The target was a PPC domain-containing protein from Chitinivorax sp. B.

Target sequence: PTPTPTPTPTPTPTPTPTPTPNDVLTNGVAVLGLSAPSNVEKRYTIDVPTGARFLAIRTGSGTGDMDLYVKAASAPTKGRNGTSDAKSTGETNSEYVLINSPKPGKYHVLLHAYDQADGVSAIAVVR

Starting minibinder: KKKMKLEEIKKKIAKSFEEYIEENKDISDINEIMRLADKAAEENGGTFADALLLAADFIDYIKQ

Here is the predicted structure of the unmutated complex.
Amino acid sequence: PTPTPTPTPTPTPTPTPTPTPNDVLTNGVAVLGLSAPSNVEKRYTIDVPTGARFLAIRTGSGTGDMDLYVKAASAPTKGRNGTSDAKSTGETNSEYVLINSPKPGKYHVLLHAYDQADGVSAIAVVR
Amino acid sequence: KKKMKLEEIKKKIAKSFEEYIEENKDISDINEIMRLADKAAEENGGTFADALLLAADFIDYIKQ
């Protein structure tokens, strides 16, 4: 009836917003041309090494309204009641986040399109 | 020649940024540093990535 109707016997529970392996930000290298329909999330990660003095993340360019959220170790959630270590939710795609003395490890970045966004650029820098 | 133009742009951005920093001798606010870096990049044909990298170098310097 279904293609291996139980290939995931645990559907598991939560459709957890886990970042995909292909969505890693490279220190100092911009990602260009990001687009997302209204209310869609784009998620990335960046590795922060031991001894980093800061992690800075910036978005800009393009059209629309894309908000930026950042959290160490686990995925941030959007909105007023969401969890994040830092966020920037201005009215445009131009957002900045700076985390001083970040804990080493994997940081999760959420770009949330409040309105459909096209042509957005993002860059993360760890120094 | 086009390749040299890119290097010239980055050099001009750095010079403009240094001048802005000199005019704001007590600057330590990250948002203001980034704003000046953006201004320098825009005026010289650079990108916001150029601005962020330059600001990051300066932030690293003052946090020593």

Every structure and binding effect described here came from computation, not experiment.

## Candidate 1: F48N/L52Q/D60E

In the binder's third helix, Phe48 lay against the target's Arg58, Thr59, Ser121 and Ile123, Leu52 touched its Ile123 and Val125, and Asp60 paired with its Arg53. The short version for F48N/L52Q/D60E: likely worse binding. No reliable pose emerged, perhaps because polar amides covered the target's hydrophobic strands poorly.

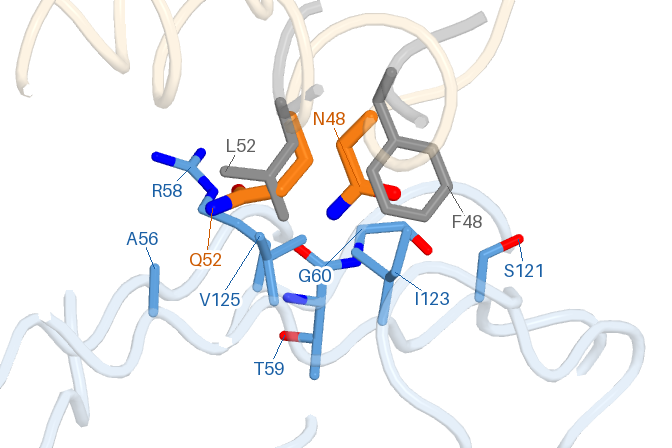
F48N/L52Q near the target's Arg58, Ile123 and Val125, with old side chains gray, new ones orange and target residues blue. Only one of the repeated predictions is pictured each time, with dashes for its possible hydrogen bonds; the text follows the consensus of the predictions, so the two can differ.

## Candidate 2: A51G/L52E/D57G

Ala51 grazed the target's Arg58, Leu52 covered its Ile123 and Val125, and Asp57 formed a salt bridge with its Arg127. With A51G/L52E/D57G in place, predicted binding was weaker than for the template, still the starting design. The binder's placement became uncertain. Burying a charge is costly, and glycines may have loosened the helix.

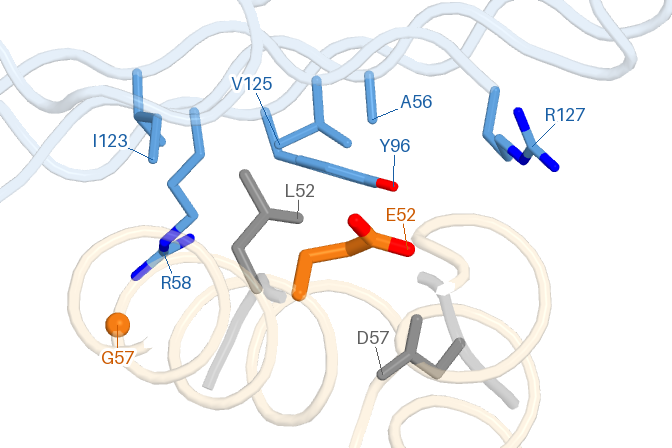
L52E/D57G beside the target's Ile123, Val125 and Arg127.

## Candidate 3: S16D/I30F/F48P

Ser16, in the first helix, had no lasting target contact. Ile30, in the second, touched the target's Leu98, while Phe48 spanned its Arg58, Thr59, Ser121 and Ile123. The computed binding call for S16D/I30F/F48P was a gain, making this the template.

Phe30 reached the target's Tyr96, Val97 and Leu98, Pro48 settled against its Arg58 and Gly60, and Asp16 stayed clear. The binder's Leu52 also picked up the target's Ile57. A broader ring at 30 and a compact one at 48 may have seated the helices more closely.

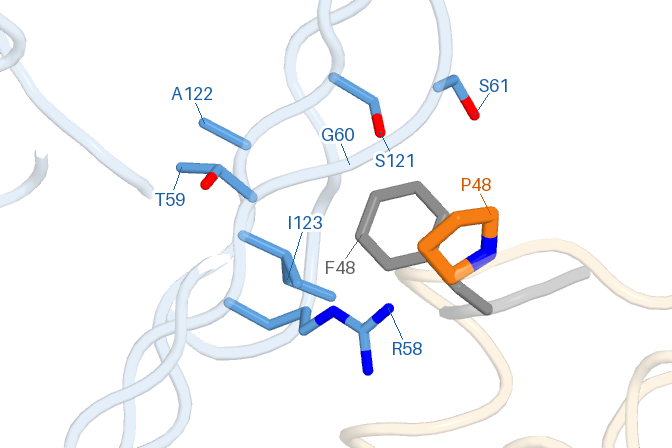
F48P near the target's Arg58, Gly60 and Ile123.

## Candidate 4: D38R/D57E/K63R

The binder's Asp38 and Asp57 formed salt bridges with the target's Arg58 and Arg127, respectively, and Lys63 hydrogen-bonded to its Asn100. The D38R/D57E/K63R variant showed much poorer predicted binding, with no dependable pose. Arg38 would have faced another positive charge, a plausible source of repulsion.

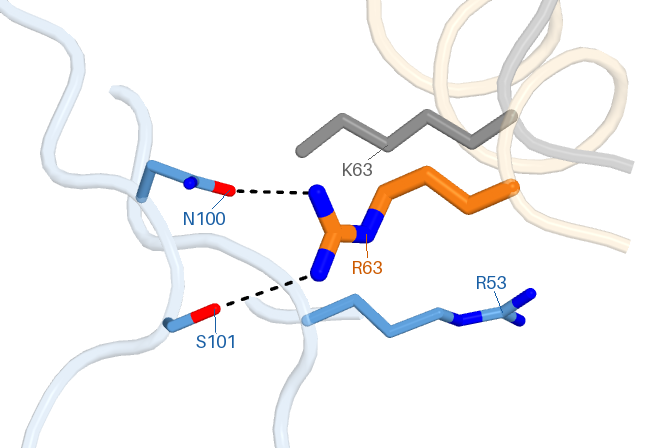
K63R near the target's Arg53 and Asn100.

## Candidate 5: N31E/D38S/A56Q

Asn31 hydrogen-bonded to the target's Tyr96, Asp38 paired with its Arg58, and the binder's Ala56 rested on its Phe54. The N31E/D38S/A56Q substitutions sharply reduced predicted affinity. The model could not place the binder confidently. Glutamine may have been too large for the space alanine occupied.

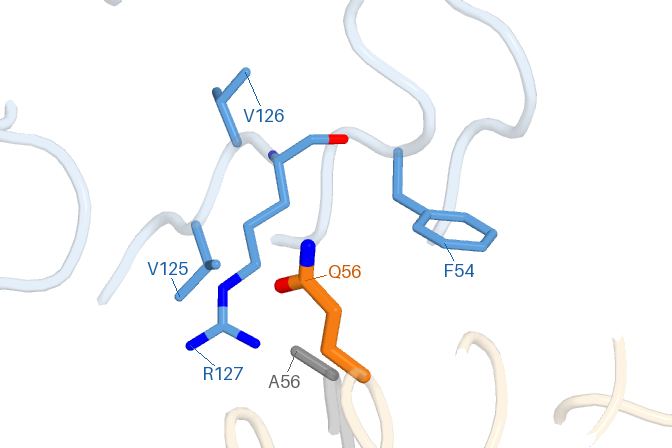
A56Q beside the target's Phe54, Val125 and Arg127.

## Candidate 6: A49Y/A56Q/D60V

The binder's Ala49 touched the target's Ile123. Its Ala56 and Asp60 both met the target's Phe54, with Asp60 also bridging to Arg53. What happened to modelled binding with A49Y/A56Q/D60V was that it fell steeply. No convincing complex formed. Enlarging both alanines probably caused crowding, and valine could not keep the salt bridge.

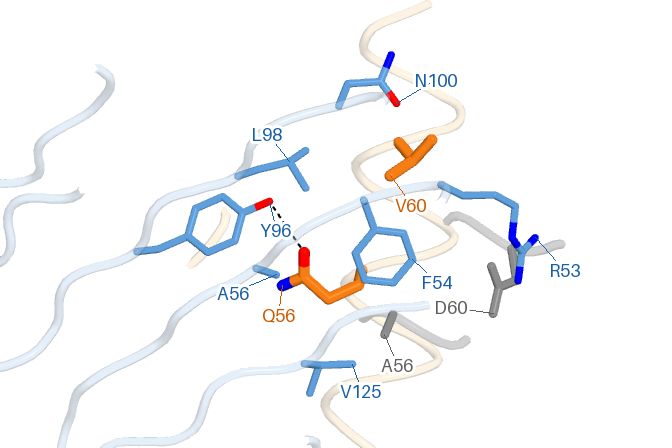
A56Q/D60V near the target's Arg53, Phe54 and Val125.

## Candidate 7: F30A/N31Y/A56N

Phe30 covered the target's Tyr96 through Leu98, Asn31 bonded to its Tyr96, and the binder's Ala56 sat against its Phe54. The short version for F30A/N31Y/A56N: likely far worse binding. The pose was unresolved, but losing the ring at 30 and again enlarging position 56 could both have hurt.

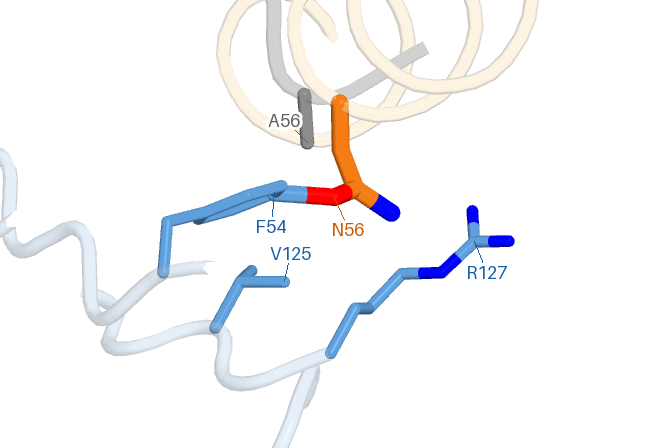
A56N beside the target's Phe54, Val125 and Arg127.

## Candidate 8: N31L/M34Q/D60L

Asn31 and Met34 shared the target's Tyr96, Met34 also lay along its Arg58, and Asp60 met its Arg53 and Phe54. With N31L/M34Q/D60L in place, the target was predicted to be engaged far less well than by the template. No trustworthy pose remained. Leucines could supply neither the hydrogen bond nor the salt bridge, which may explain the drop.

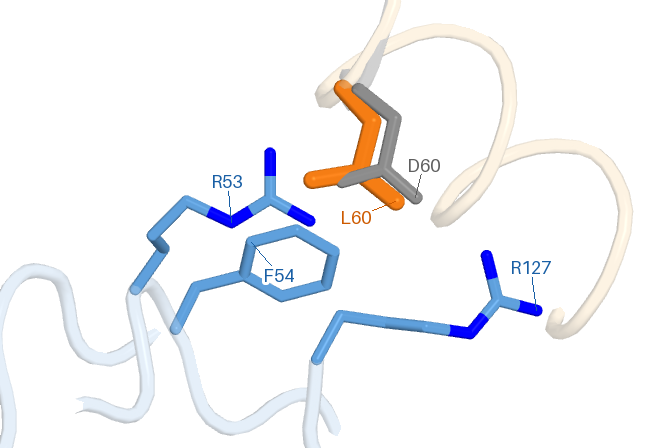
D60L, laid onto the template's pose, near the target's Arg53, Phe54 and Arg127.

## Candidate 9: N31L/L52Q/I59F

Leu52 nestled among the target's Ala56, Ile57, Arg58, Ile123 and Val125. Ile59 touched the target's Phe54 and Leu98, and Asn31 bonded to its Tyr96. The computed call for N31L/L52Q/I59F was a large loss, without a credible bound arrangement. A polar group at the heart of the hydrophobic patch was again a likely contributor.

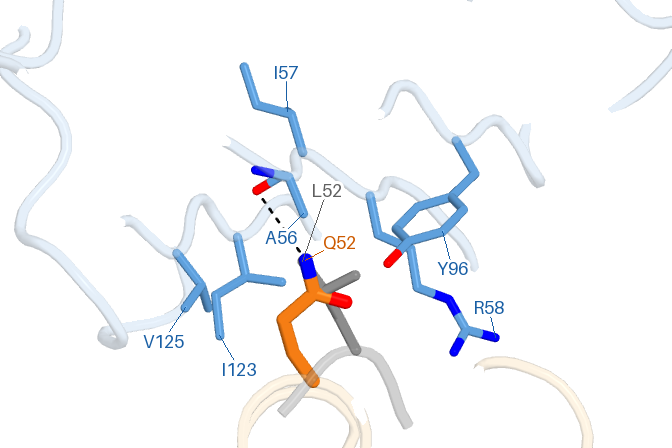
L52Q among the target's Ala56, Ile57, Ile123 and Val125.

## Candidate 10: F30Y/P48S/A49Y

Phe30 lay over the target's Tyr96 through Leu98, Pro48 against its Arg58 and Gly60, and Ala49 against its Ile123. The F30Y/P48S/A49Y variant showed far weaker modelled binding and no clear docking position. Tyrosine may have been too bulky at 49, though the other mutations could have mattered as much.

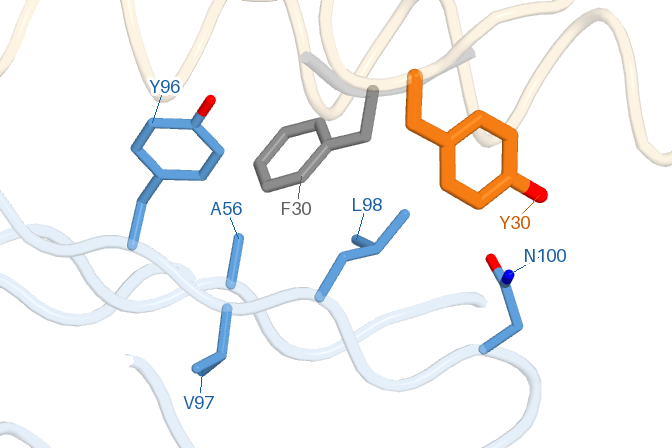
F30Y, laid onto the template's pose, near the target's Tyr96, Val97 and Leu98.

## Candidate 11: F30I/P48Q/L52N

Phe30 covered the target's Tyr96 through Leu98, Pro48 met its Arg58 and Gly60, and Leu52 filled the patch around its Ile123 and Val125. The F30I/P48Q/L52N substitutions greatly lowered predicted affinity. The binding geometry was uncertain, plausibly because so much nonpolar surface was removed at once.

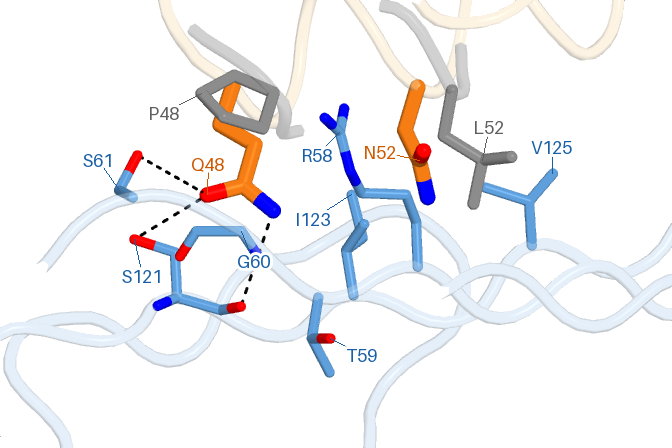
P48Q/L52N near the target's Arg58, Gly60, Ile123 and Val125.

## Candidate 12: N31F/D57K/D60Q

Asn31 bonded to the target's Tyr96, while Asp57 and Asp60 paired with its Arg127 and Arg53. With N31F/D57K/D60Q, computed binding went down a long way, leaving no reliable pose. Reversing one negative charge and erasing another probably suited these arginines poorly.

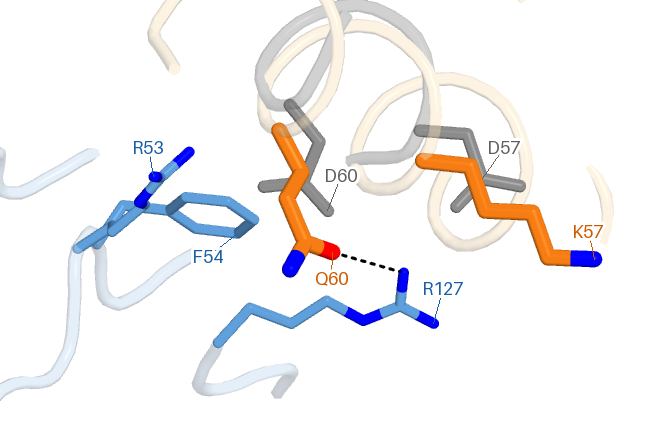
D57K/D60Q near the target's Arg53, Phe54 and Arg127.

## Candidate 13: A49P/I59Y/K63L

Ala49 touched the target's Ile123, Ile59 its Phe54 and Leu98, and Lys63 hydrogen-bonded to its Asn100. The short version for A49P/I59Y/K63L: likely better binding. This became the template.

Pro49 contacted the target's Ala30, Ser121 and Ile123. Tyr59 kept the old packing and took over hydrogen bonding to the target's Asn100, while Leu63 lay against its Arg53 and Phe54. The binder's Phe30 lost the target's Val97, but added packing at both ends of the third helix apparently outweighed that.

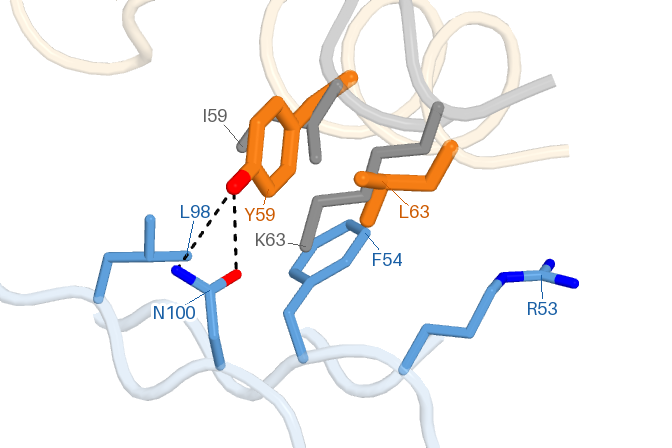
I59Y/K63L beside the target's Arg53, Phe54, Leu98 and Asn100.

## Candidate 14: M34E/P48V/L52V

Met34, Pro48 and Leu52 all touched the target's Arg58, and also reached its Tyr96, Gly60 and Ile123, respectively. With M34E/P48V/L52V in place, predicted engagement was far worse than the template's. No well-defined complex emerged. Valine is hydrophobic, but shorter than leucine and less comfortable in a helix, so nonpolar character alone may not have sufficed.

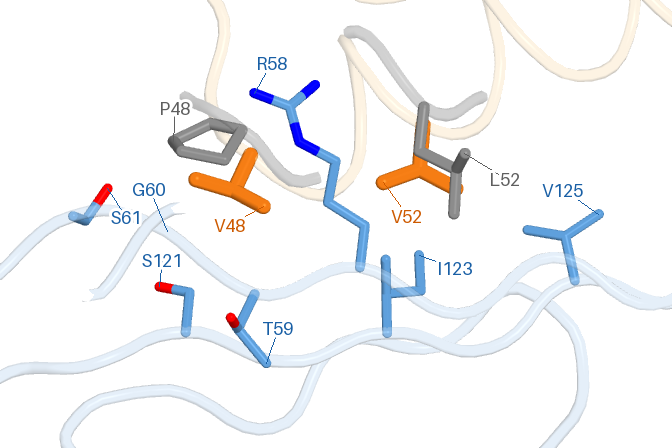
P48V/L52V near the target's Arg58, Gly60, Ile123 and Val125.

## Candidate 15: S28D/F30I/P49A

The binder's loop residue Ser28 made no persistent target contact. Phe30 touched the target's Tyr96 and Leu98, and Pro49 its Ala30, Ser121 and Ile123. The computed call for S28D/F30I/P49A was a loss.

Asp28 stayed clear, Ile30 kept only the target's Leu98, and Ala49 only its Ile123. The binder's Asn31 also lost its hydrogen bond to the target's Tyr96. The shrunken footprint suggested that at least one of the rings had been helping.

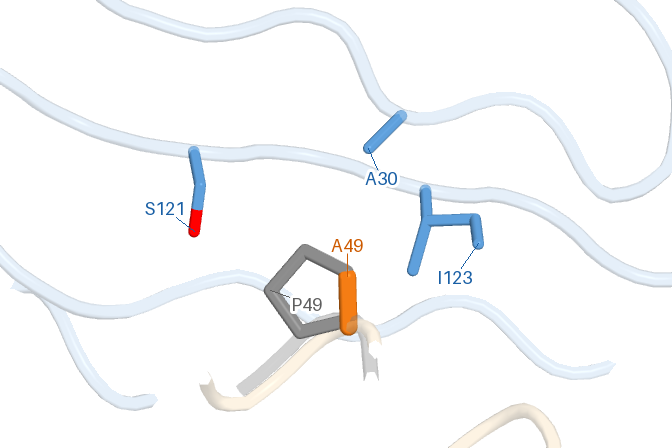
P49A beside the target's Ala30, Ser121 and Ile123.

## Candidate 16: I21V/L53E/Y59I

Ile21 had no regular target contact, Leu53 touched the target's Ile123, and Tyr59 combined packing on its Phe54 and Leu98 with a hydrogen bond to its Asn100. The I21V/L53E/Y59I variant showed poorer predicted binding.

Val21 remained out of contact, and Phe30 regained the target's Val97. Ile59 kept the packing but lost the hydrogen bond, while Glu53 brought a charge against the target's Ile123. Either could explain the decline.

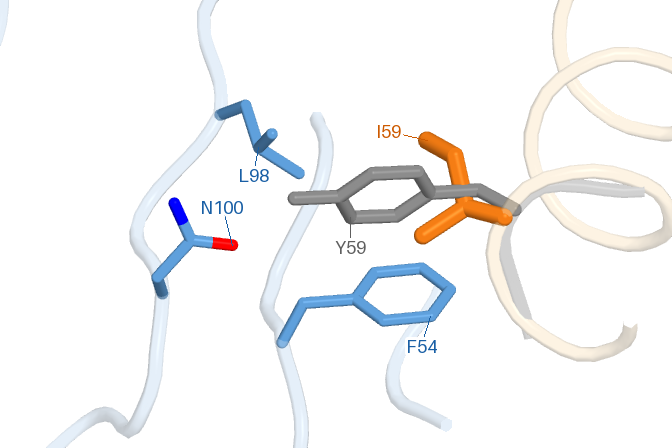
Y59I beside the target's Phe54, Leu98 and Asn100.

## Candidate 17: N31S/M34Y/D57E

Asn31 bonded to the target's Tyr96, Met34 lay against its Arg58 and Tyr96, and Asp57 paired with its Arg127. The N31S/M34Y/D57E substitutions reduced predicted affinity.

Tyr34 kept methionine's partners and hydrogen-bonded to the target's Arg58, but Ser31 only brushed its Leu98, and Glu57 held no stable contact. The binder's Phe30 shifted from the target's Tyr96 to Phe54, Tyr59 traded Leu98 for Arg127, and Asp60 bridged to that arginine. The binder's Ala56 left the target's Phe54. This reshuffling suggested a displaced, less snug fit.

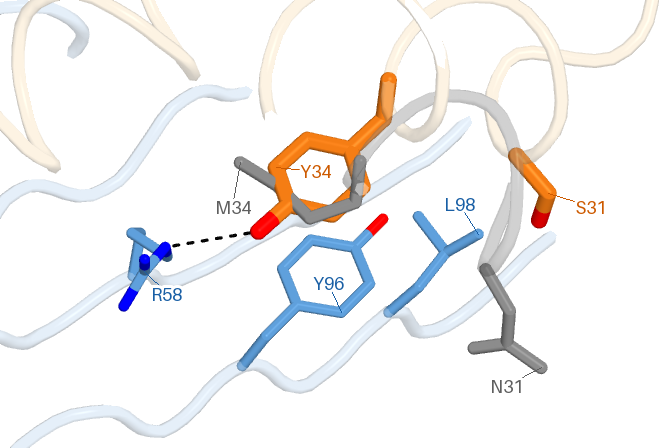
N31S/M34Y near the target's Arg58, Tyr96 and Leu98.

## Candidate 18: K3N/D38N/D60E

Lys3, in a loop, made no lasting target contact. Asp38 paired with the target's Arg58, and Asp60 bridged to its Arg53 while touching its Phe54 and Arg127. With K3N/D38N/D60E, modelled binding went up, and the mutations were kept.

Asn3 stayed clear, Asn38 hydrogen-bonded to the target's Arg58, and Leu63 lost touch with its Arg53. Glu60 formed salt bridges with both the target's Arg53 and Arg127, so its longer reach probably helped. D60E had also appeared in candidate 1, where the accompanying mutations may have masked any benefit.

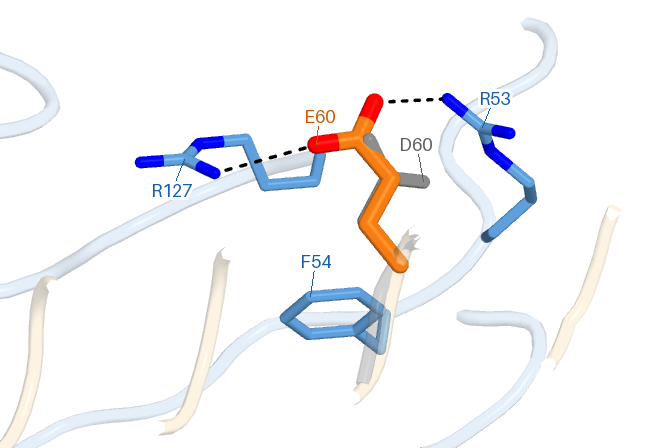
D60E beside the target's Arg53, Phe54 and Arg127.

## The final design

Candidate 18 was the best overall, carrying K3N/S16D/I30F/D38N/F48P/A49P/I59Y/D60E/K63L, with a confidently modelled interface and far better predicted binding than the start.

Final sequence: KKNMKLEEIKKKIAKDFEEYIEENKDISDFNEIMRLANKAAEENGGTPPDALLLAADFYEYILQ

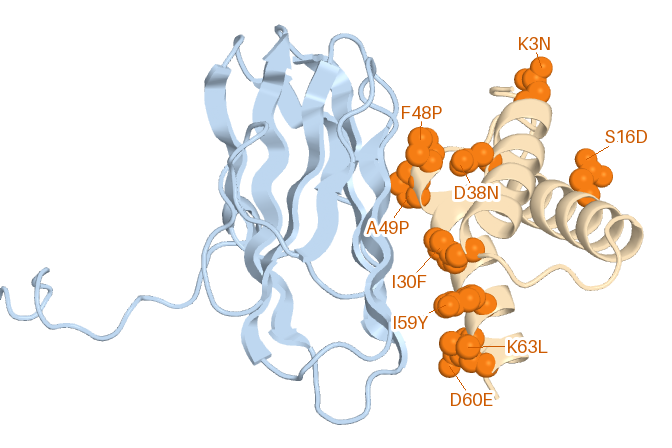
The final complex, with the target pale blue, the binder pale orange and side chains that differ from the start as orange spheres.

Mutations always came in groups, so individual preferences remained inferences. The predictions favored a close-fitting nonpolar center on the binder: Leu52 among the target's Ala56, Ile57, Ile123 and Val125, Leu53 against its Ile123, and a small alanine at 56 against its Phe54. Compact prolines at 48 and 49 suited the surface around the target's Gly60 and Ser121, while Phe30, Met34, Tyr59 and Leu63 covered its Tyr96, Leu98 and Phe54.

Around that center, they favored well-placed polar partners: Asn31 for the target's Tyr96, Tyr59 for its Asn100, asparagine or aspartate at 38 for its Arg58, and Asp57 and Glu60 for its Arg127 and Arg53. They argued against polar or shorter residues at 52, bulk at 49 or 56, replacing Asn31, and positive charges facing the target's arginines.